The binder, a nanobody, covers a mixed patch of the target, a SET domain-containing protein from Chitinophagales. SET domains are best known as lysine methyltransferases. One side of the patch is a greasy hollow lined with aromatic residues from strands and loops. Beside it runs a polar loop, and beyond that are helices carrying both acidic and basic side chains. Every structure and every outcome described here is computed; none has been measured in a laboratory.

Target sequence: MELLENQLTVKISTLPNAGKGLFTKKAIIKGDKIVEYTGKITTWKEVEHTEGTNPYIFYVNKNHVIDASKDESSIAKYANDARGLTRITGLVNNTEFVEEGTRVFLIATKDIPKGGEIFVGYGKEYWDTVKFNMKIDKDAAAKKAAGTKKKKKKAKK

Starting nanobody sequence: QVQLVESGGGLVQAGGSLRLSCAASGSISSFFLIGWYRQAPGKQRELVAVIRNNGNTAYADSVEGRSTISSDNAKNTVYLQLSSLKPEDTAVYYCNAKLSPFILSPGGGQYWGQGTQVTVSS

Computed backbone of the complex, before any changes:
């Protein structure tokens, strides 16, 4: 099955503060297989995941993890979620991730007009986790500031 | 393969307390986030509390101030202490362990327990 990579382009997303987005130069038909989520194929044990700093990990199974973080040829990673942290009236997700064996594709769930931005749902659990992780960081920063003042006063020896 | 087993649920009167336990078959320190979710009948599953592998925590607004999540790495167990329980806390509570906060793959890179029922009577 031929993919649509040659008609895709990367430019600033129509979502505010989302950085780059993925766009199509030609209309895409509902059901079209658009592009593969590519990257370095590795294992869960080997991929750097415990620091929580790599946002481009697609987990297929423990022995097949797609790490797109340093793969400059991977463009599927630029598809944003229209229903994530920032939402604009009229912008909706128009693709989904589909696993075929160990390979992952963006497949159109709606027709996408010429020049349209490609959006894919990451899922509510993904965004809830991101929001809670951000809250952990915010709360930890506030606690560290207060705790540092207490520790300096206490003077450990 | 990691297995998560919840316990500590039950029937409790409003204003009461419960401690839920989530026992893991492997080391809990290998997960980035471990959390408690709950699902009431007819509602979507919601995140209640999380603990990061560095001990930092966060809570949903609905339970903040009346819940505490903690871990015991030696026992490979995560606890959720719930107090001042309300009838709206009635739900099946699920333990979830995630290997990273940025995993694309529904159901991948995470583990779920079977759940434990909490019922709060008025």
């Amino acid at each position: 099955m031929e993919l649509l990579e040659n008609q895709l382009t990367v430019k600033i997303s129509t979502l505010p503060n989302a950085g780059k987005g993925l766009f199509t130069k030609k209309a895409i038909i509902k059901g079209d297989k658009i592009v593969e989520y590519t990257g370095k194929i590795t294992t869960w044990k080997e991929v750097e995941h415990t620091e929580g700093t790599n946002p481009y990990i697609f987990y297929v199974n423990k022995n097949h993890v797609i790490d797109a973080s340093k793969d400059e040829s991977s463009i599927a990673k630029y598809a944003n979620d229209a229903r994530g942290l920032t939402r604009i009236t009229g912008l909706v997700n128009n693709t989904e991730f589909v696993e075929e064996g160990t390979r992952v594709f963006l497949i159109a769930t709606k027709d996408i007009p010429k020049g349209g931005e490609i959006f894919v749902g990451y899922g509510k659990e993904y965004w809830d986790t991101v929001k809670f992780n951000m809250k952990i960081d915010k709360d930890a920063a506030a606690k560290k500031a207060a705790g540092t003042k207490k520790k300096k006063k206490k003077a450990k020896k | 393969q990691v297995q998560l087993v919840e316990s500590g649920g039950g029937l409790v009167q409003a204003g009461g307390s419960l401690r839920l336990s989530c026992a893991a078959s492997g080391s809990i320190s290998s997960f980035f986030l471990i959390g408690w979710y709950r699902q009431a009948p007819g509602k979507q599953r919601e995140l209640v509390a999380v603990i990061r592998n560095n001990g930092n925590t966060a809570y949903a607004d609905s339970v903040e101030g009346r819940s505490t999540i903690s871990s015991d790495n030696a026992k490979n167990t995560v606890y959720l202490q719930l107090s001042s329980l309300k009838p709206e806390d009635t739900a099946v509570y699920y333990c979830n362990a995630k290997l990273s906060p940025f995993i694309l793959s529904p159901g991948g890179g995470q583990y779920w327990g079977q759940g434990t029922q909490v019922t709060v009577s008025s």

Both chains are numbered sequentially from the first residue shown, so nanobody positions do not follow an antibody numbering scheme.

In the starting model, the binder's long CDR3 does most of the work. Its L104 sits among the target's Y37, F58, F97, Y122 and Y126, while its backbone pairs with the target strand at I57 and Y59. Nearby, binder F102 lies over the target loop at G52, N54 and P55 and also reaches V130. Binder S105 hydrogen-bonds to the target's E99 and to the backbone of Y59. On the helical side, binder V50 meets the target's F132 and I136, binder R52 forms a salt bridge with D137, and binder E64 forms one with K135. This design is the first incumbent.

## G109R

The change replaces a CDR3 glycine of the binder with arginine. Predicted binding is reduced, and the incumbent stays. G109 makes only slight contact with the target's Y59; R109 lies against that tyrosine more fully. The added contact does not explain the poorer result. One possibility is that a long, charged side chain costs more here than it returns.

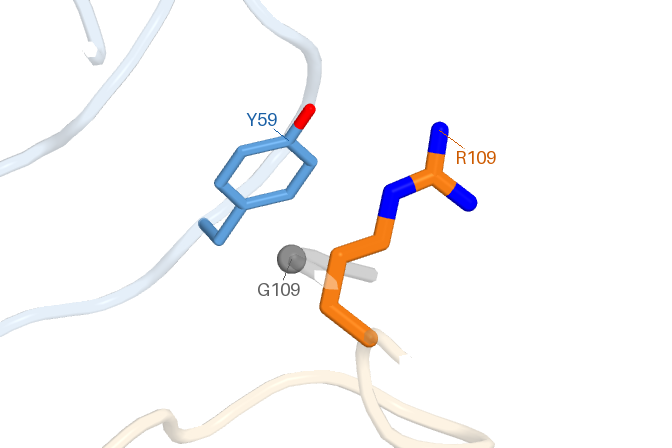
G109R in the binder, with the old side chain in gray, the new one in orange and the target's Y59 in blue. Each close-up shows one of several predicted models, with close polar atoms joined by dashes; some don't hold up in repeat predictions, and the text doesn't count them.

## S105V

Here a small polar residue in the binder's CDR3 becomes a small greasy one. The variant scores below the incumbent, which is kept. S105 touches the target's F58 and Y59 and hydrogen-bonds to E99 and to the backbone of Y59. The model does not place V105 with confidence. Valine's side chain cannot form hydrogen bonds, so losing those two is a likely reason for the drop.

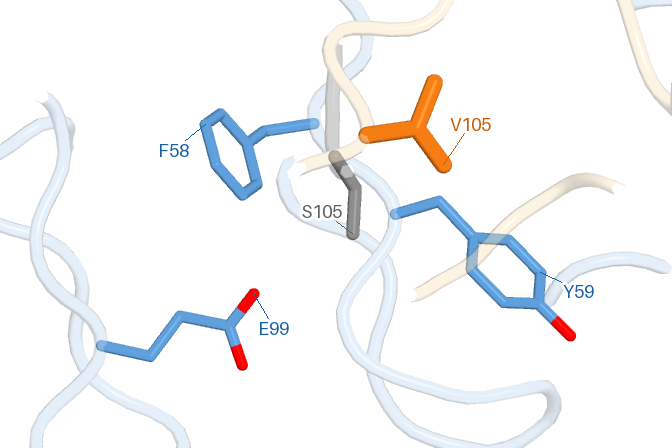
S105V in the binder, beside the target's F58, Y59 and E99.

## F102S

This change swaps a large aromatic residue in the binder's CDR3 for a small polar one. It is a much poorer predicted binder, and F102 remains in the incumbent. The phenylalanine covers the target's G52, N54, P55 and V130, whereas the position of S102 is left uncertain. Serine is probably too small and too polar to replace that greasy contact.

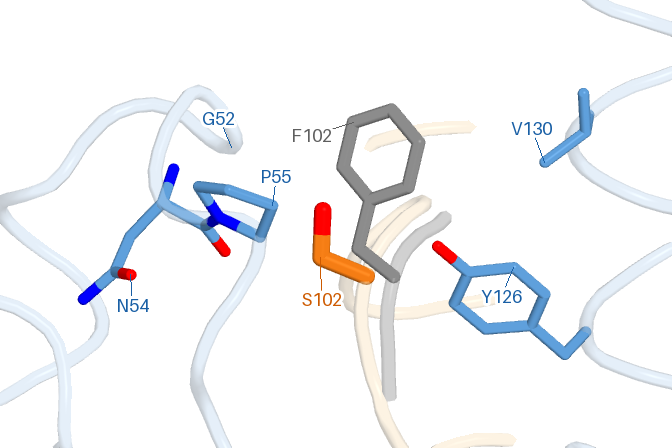
F102S in the binder, with the target's G52, N54, P55, Y126 and V130.

## L33S + F102L

Two binder positions change together: L33 in CDR1 becomes serine, and F102 in CDR3 becomes leucine. Predicted binding is greatly reduced, so neither change is carried forward. L33 lightly touches the target's T129, N133 and I136, and F102 has the loop contacts described above. Neither new side chain is placed confidently. Losing a greasy residue at 33 may contribute, but this pair alone cannot show which change does the harm.

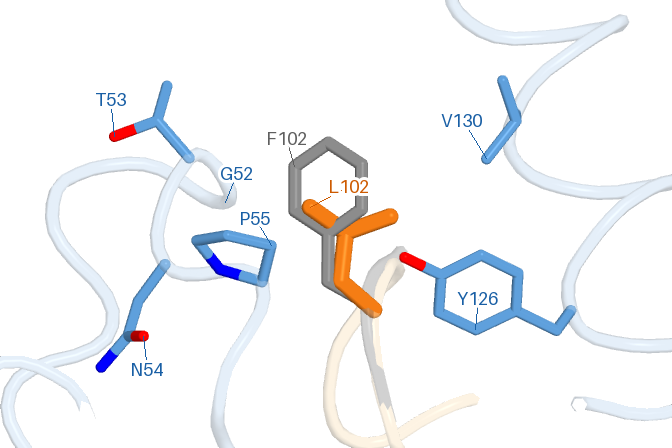
F102L, one of the two binder changes, with the target's G52, T53, N54, P55, Y126 and V130.

## V50E + S105R

This variant puts charge at two binder positions, glutamate for V50 in CDR2 and arginine for S105 in CDR3. It scores far below the incumbent, which does not change. V50 rests against the target's F132 and I136, both greasy, and S105 has its hydrogen bonds to E99 and the Y59 backbone. The model is unsure of both replacements. A negative charge facing F132 and I136 is a plausible cost, though the two effects cannot be separated.

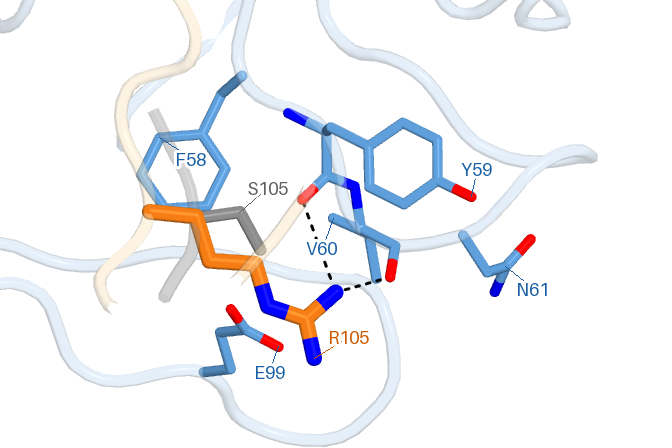
S105R, one of the two binder changes, near the target's F58, Y59, V60, N61 and E99.

## L104H

The binder residue in the target's aromatic hollow changes from leucine to histidine. The result is a far poorer predicted binder, and L104 stays. Leucine touches Y37, F58, F97, Y122 and Y126 of the target, and the binder's backbone pairs with I57 and Y59. No reliable placement emerges for H104. The likely reason is polarity: histidine is much less at home than leucine in such greasy surroundings.

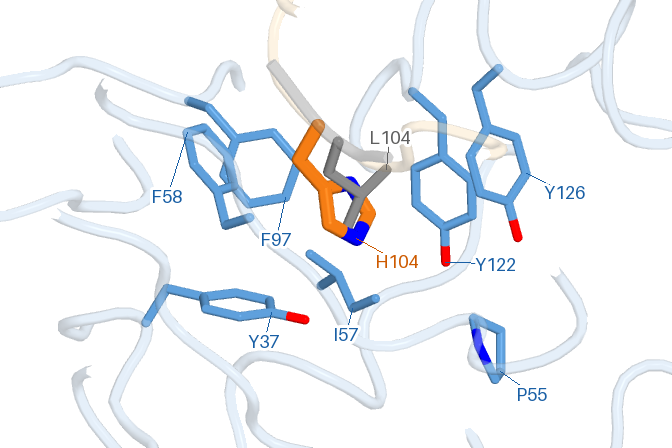
L104H in the binder, with the target's Y37, P55, I57, F58, F97, Y122 and Y126.

## F102L

The change from phenylalanine to leucine at binder position 102 now stands alone. Predicted binding is improved, and F102L joins the incumbent. The old side chain touches the target's G52, N54, P55 and V130; L102 instead touches T53, N54 and P55. Elsewhere, the backbone of binder R45 gains a hydrogen bond to the target's K124, binder L47 reaches D128, and binder L99 reaches Y59. Leucine keeps the greasy character with less bulk, which may suit this loop better. The result also casts L33S as the likely source of the loss when the two were paired.

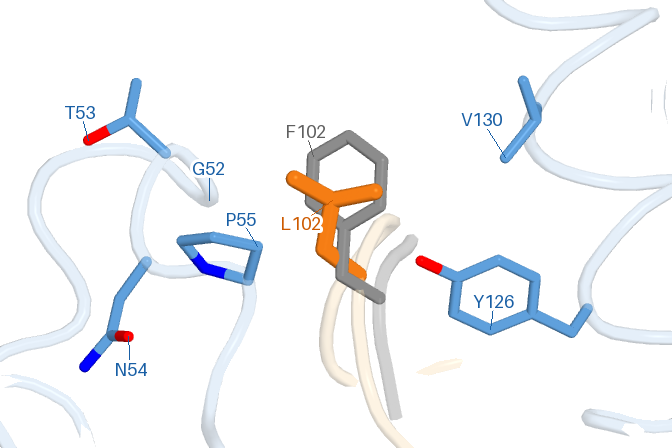
F102L alone in the binder, with the target's G52, T53, N54, P55, Y126 and V130.

## L99F + L104I

Both changes are in the binder's CDR3 and keep greasy side chains: L99 becomes phenylalanine and L104 becomes isoleucine. Even so, the variant scores far below the incumbent, and both leucines stay. F99 still touches the target's W44 but exchanges Y59 for H49. I104 keeps its backbone pairing with I57 and Y59 and most of its aromatic neighbors, losing only Y37. Binder L47 also loses D128, while binder Q110 gains a hydrogen bond to E125. These modest shifts do not account for so large a drop. Shape may matter as much as greasiness here, but the pair does not show at which position.

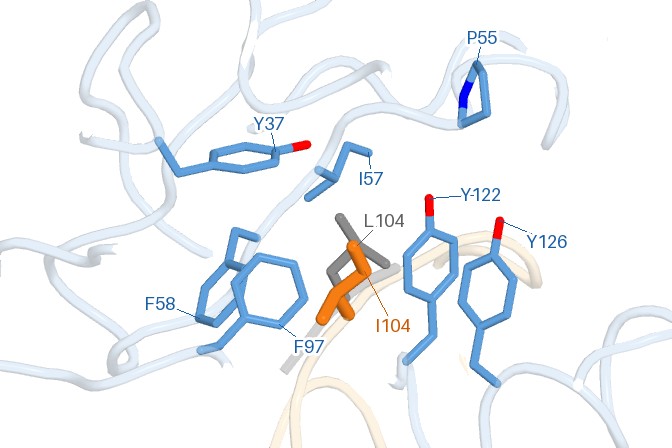
L104I, one of the two binder changes, with the target's Y37, P55, I57, F58, F97, Y122 and Y126.

## L102V + G108A

Two CDR3 residues of the binder become valine and alanine. Predicted binding falls sharply, and the incumbent keeps L102 and G108. L102 touches the target's T53, N54 and P55, while G108 just grazes Y59. Neither replacement has a trustworthy position in the model. Valine is shorter than leucine and may cover the loop less well, but G108A could be responsible instead.

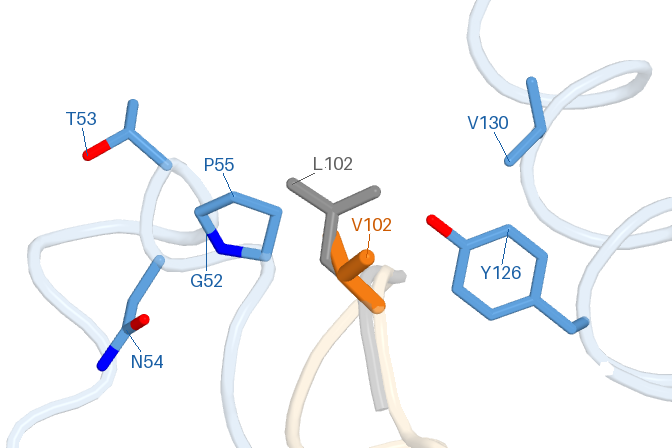
L102V, one of the two binder changes, with the target's G52, T53, N54, P55, Y126 and V130.

## Y59F

In the binder's CDR2, tyrosine loses its hydroxyl group and becomes phenylalanine. This is a better predicted binder, and Y59F is carried forward with F102L. The listed contact at the position is the same before and after: a hydrogen bond from the binder's backbone to the target's K135. Nearby, binder N56 gains contact with the target's I136. That small gain is the only visible difference, so the reason for the improvement remains unclear.

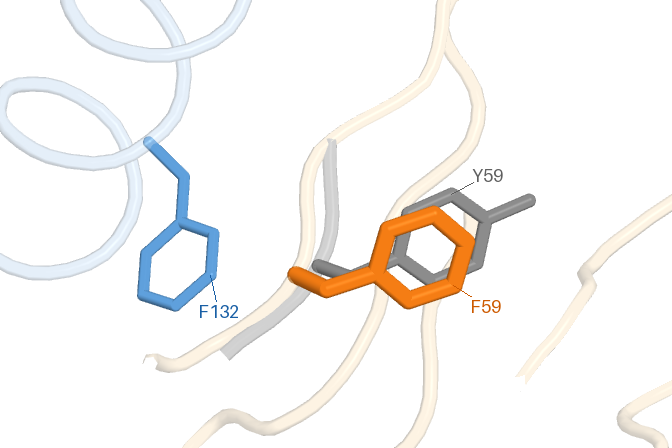
Y59F in the binder, near the target's F132.

## L102W

Binder position 102 now receives tryptophan, the largest side chain tried there. The variant scores far below the incumbent, and L102 stays. In the incumbent, L102 touches N54, P55 and Y126 of the target. W102 touches all three, adds G52 and V130, and hydrogen-bonds to the backbone of G52. Yet binder Y37 loses its contact and hydrogen bond with the target's D128, and binder W112 loses E125. The extra bulk may disturb the surrounding fit, outweighing what it gains locally.

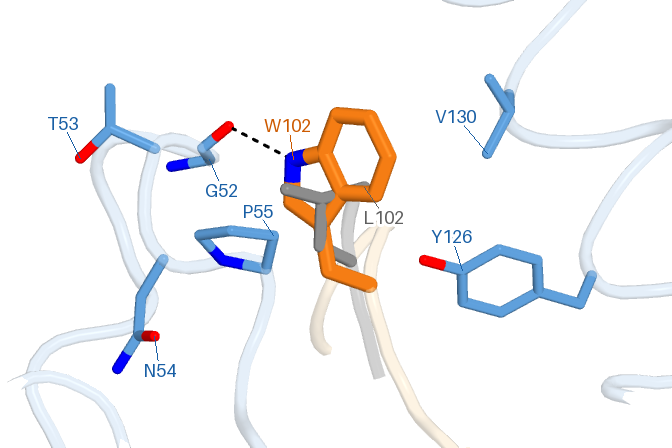
L102W in the binder, with the target's G52, T53, N54, P55, Y126 and V130.

## K98R + P106L

One change exchanges one positive residue for another at binder position 98, and the other replaces proline with leucine at binder position 106. Predicted binding is greatly improved, and both changes enter the incumbent. K98 touches the target's E125 and T129; R98 stays against E125 and hydrogen-bonds to T129. P106 only skims F97, G121 and Y122, while L106 lies against F97, V98 and E99. Binder L33 also gains T129, and binder D61 gains a salt bridge with K135. Some contacts are lost: binder R52 no longer hydrogen-bonds to the backbone of N133, and S105 gives up F58 and its bond to the Y59 backbone. The greasier contact at 106 is a plausible contributor, but the pair cannot divide the credit.

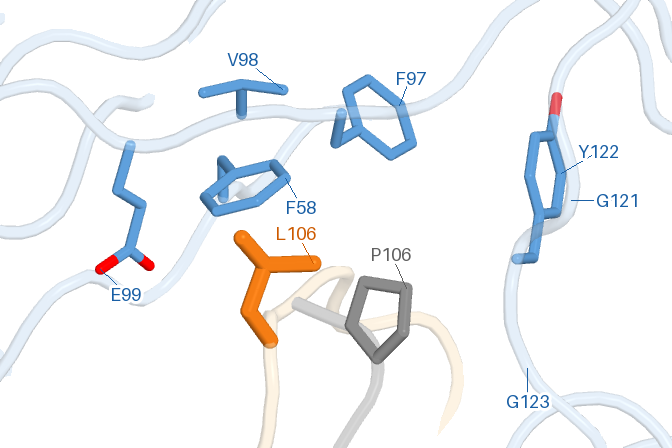
P106L, one of the two binder changes, with the target's F58, F97, V98, E99, G121, Y122 and G123.

## F32K + G108P

Lysine replaces F32 in the binder's CDR1, and proline replaces G108 in its CDR3. The variant is a far poorer predicted binder, so the incumbent stands. F32 rests against the target's N133, and G108 has its slight contact with Y59. Neither new side chain is modelled with confidence. Lysine gives up an aromatic surface and proline stiffens the chain; either could hurt, and the pair does not show which does.

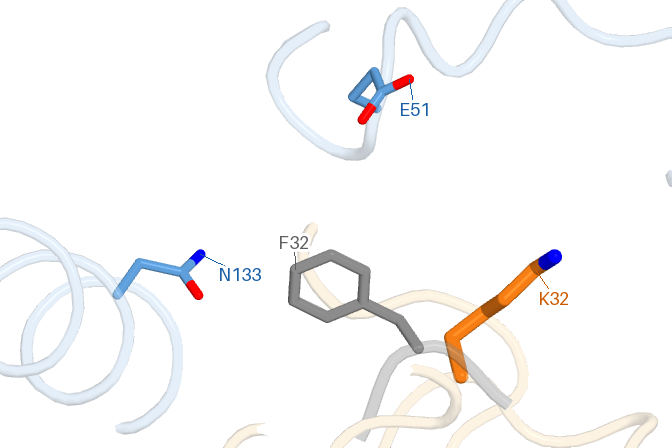
F32K, one of the two binder changes, near the target's E51 and N133.

## G108R

This time G108 in the binder's CDR3 changes alone, to arginine. Predicted binding is reduced, and the glycine is retained. On contacts, the change looks attractive: R108 lies against the target's Y59, hydrogen-bonds to the backbone of V60 and forms a salt bridge with E99. Those gains do not explain the loss. A glycine's flexibility may be worth more here than the new contacts.

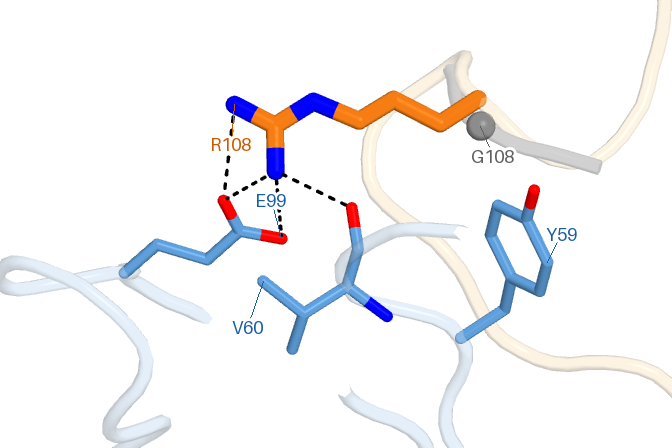
G108R in the binder, with the target's Y59, V60 and E99.

## L102F

Binder position 102 returns to its original phenylalanine, now with the other accepted changes around it. The variant scores below the incumbent, and L102 stays. Leucine touches the target's T53, N54, P55 and Y126; F102 keeps P55 but exchanges the others for G52 and V130. As before, the smaller greasy side chain appears to suit this loop better than the aromatic ring.

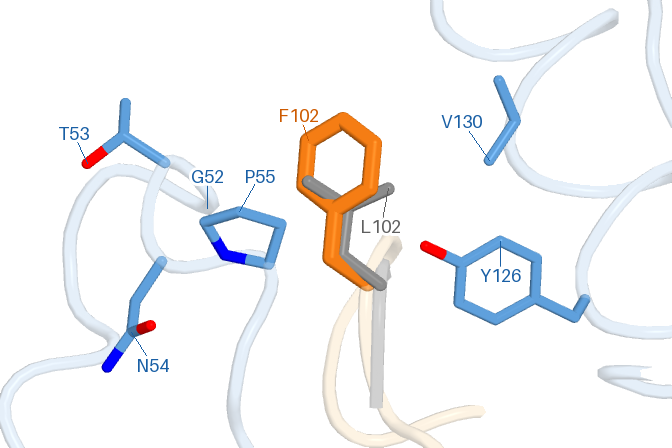
L102F in the binder, with the target's G52, T53, N54, P55, Y126 and V130.

## T57Y

A small polar residue in the binder's CDR2 becomes a large aromatic one. Predicted binding is essentially unchanged, and the incumbent keeps T57. Both side chains make only marginal contact with the target's I136. Binder F32 moves from N133 to E51 and G52, with no clear benefit. A position this lightly engaged probably has little influence.

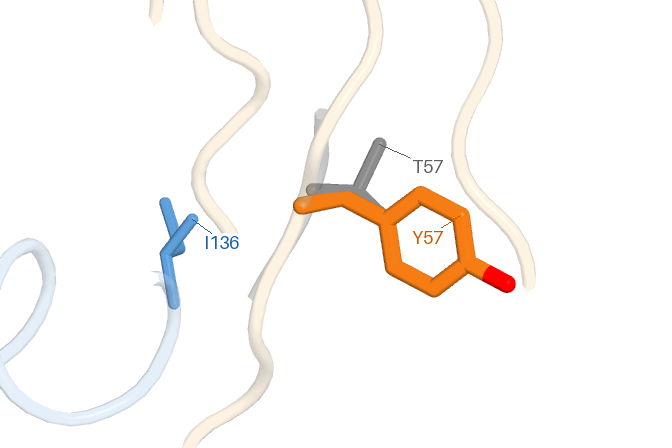
T57Y in the binder, near the target's I136.

## The best design and what the target favors

The best predicted design carries F102L, Y59F, K98R and P106L, and it scores far above the starting nanobody.

Final nanobody sequence: QVQLVESGGGLVQAGGSLRLSCAASGSISSFFLIGWYRQAPGKQRELVAVIRNNGNTAFADSVEGRSTISSDNAKNTVYLQLSSLKPEDTAVYYCNARLSPLILSLGGGQYWGQGTQVTVSS

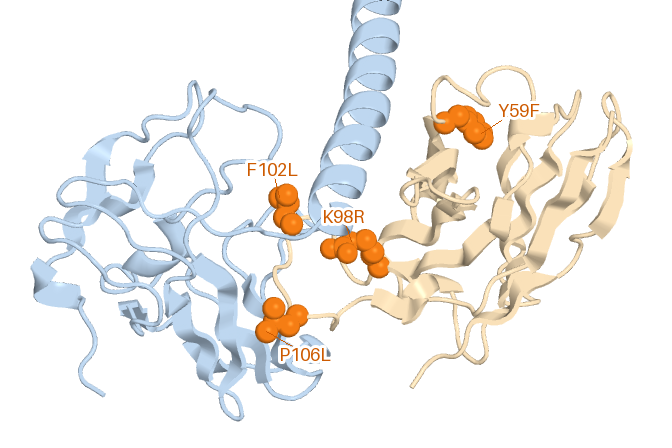
The whole final complex, with the target in pale blue, the binder in pale orange and the side chains that differ from the start as orange spheres.

The predictions favor a binder that fills the target's aromatic hollow with a greasy side chain of the right shape. Leucine at 104 does this; histidine is strongly disfavored, and isoleucine fares badly in a pair with L99F. At 102, over the target's T53 to P55 loop, leucine is best. Phenylalanine is poorer in both settings, serine and tryptophan are much poorer, and valine is doubtful because it was tried only alongside G108A.

At 105, serine's small polar side chain is preferred to valine, and arginine looks unpromising, though it was tested only with V50E. Glycine is the safer choice at 108 and 109, where arginine lowers predicted binding even when it adds contacts. Arginine at 98 and leucine at 106 are worth keeping together, since their separate contributions are unknown.

Toward the helices, the predictions favor greasy residues at 33 and probably at 32 and 50. Phenylalanine at 59 helps for reasons the contacts do not show, while 57 appears tolerant. The modelled salt bridges from binder R52 to target D137, and from binder D61 and E64 to target K135, match opposite charges and seem sensible to preserve, although none of those three binder residues was varied. Above all, more contacts do not guarantee a better prediction: L102W and G108R both gain them locally and still score below the incumbent.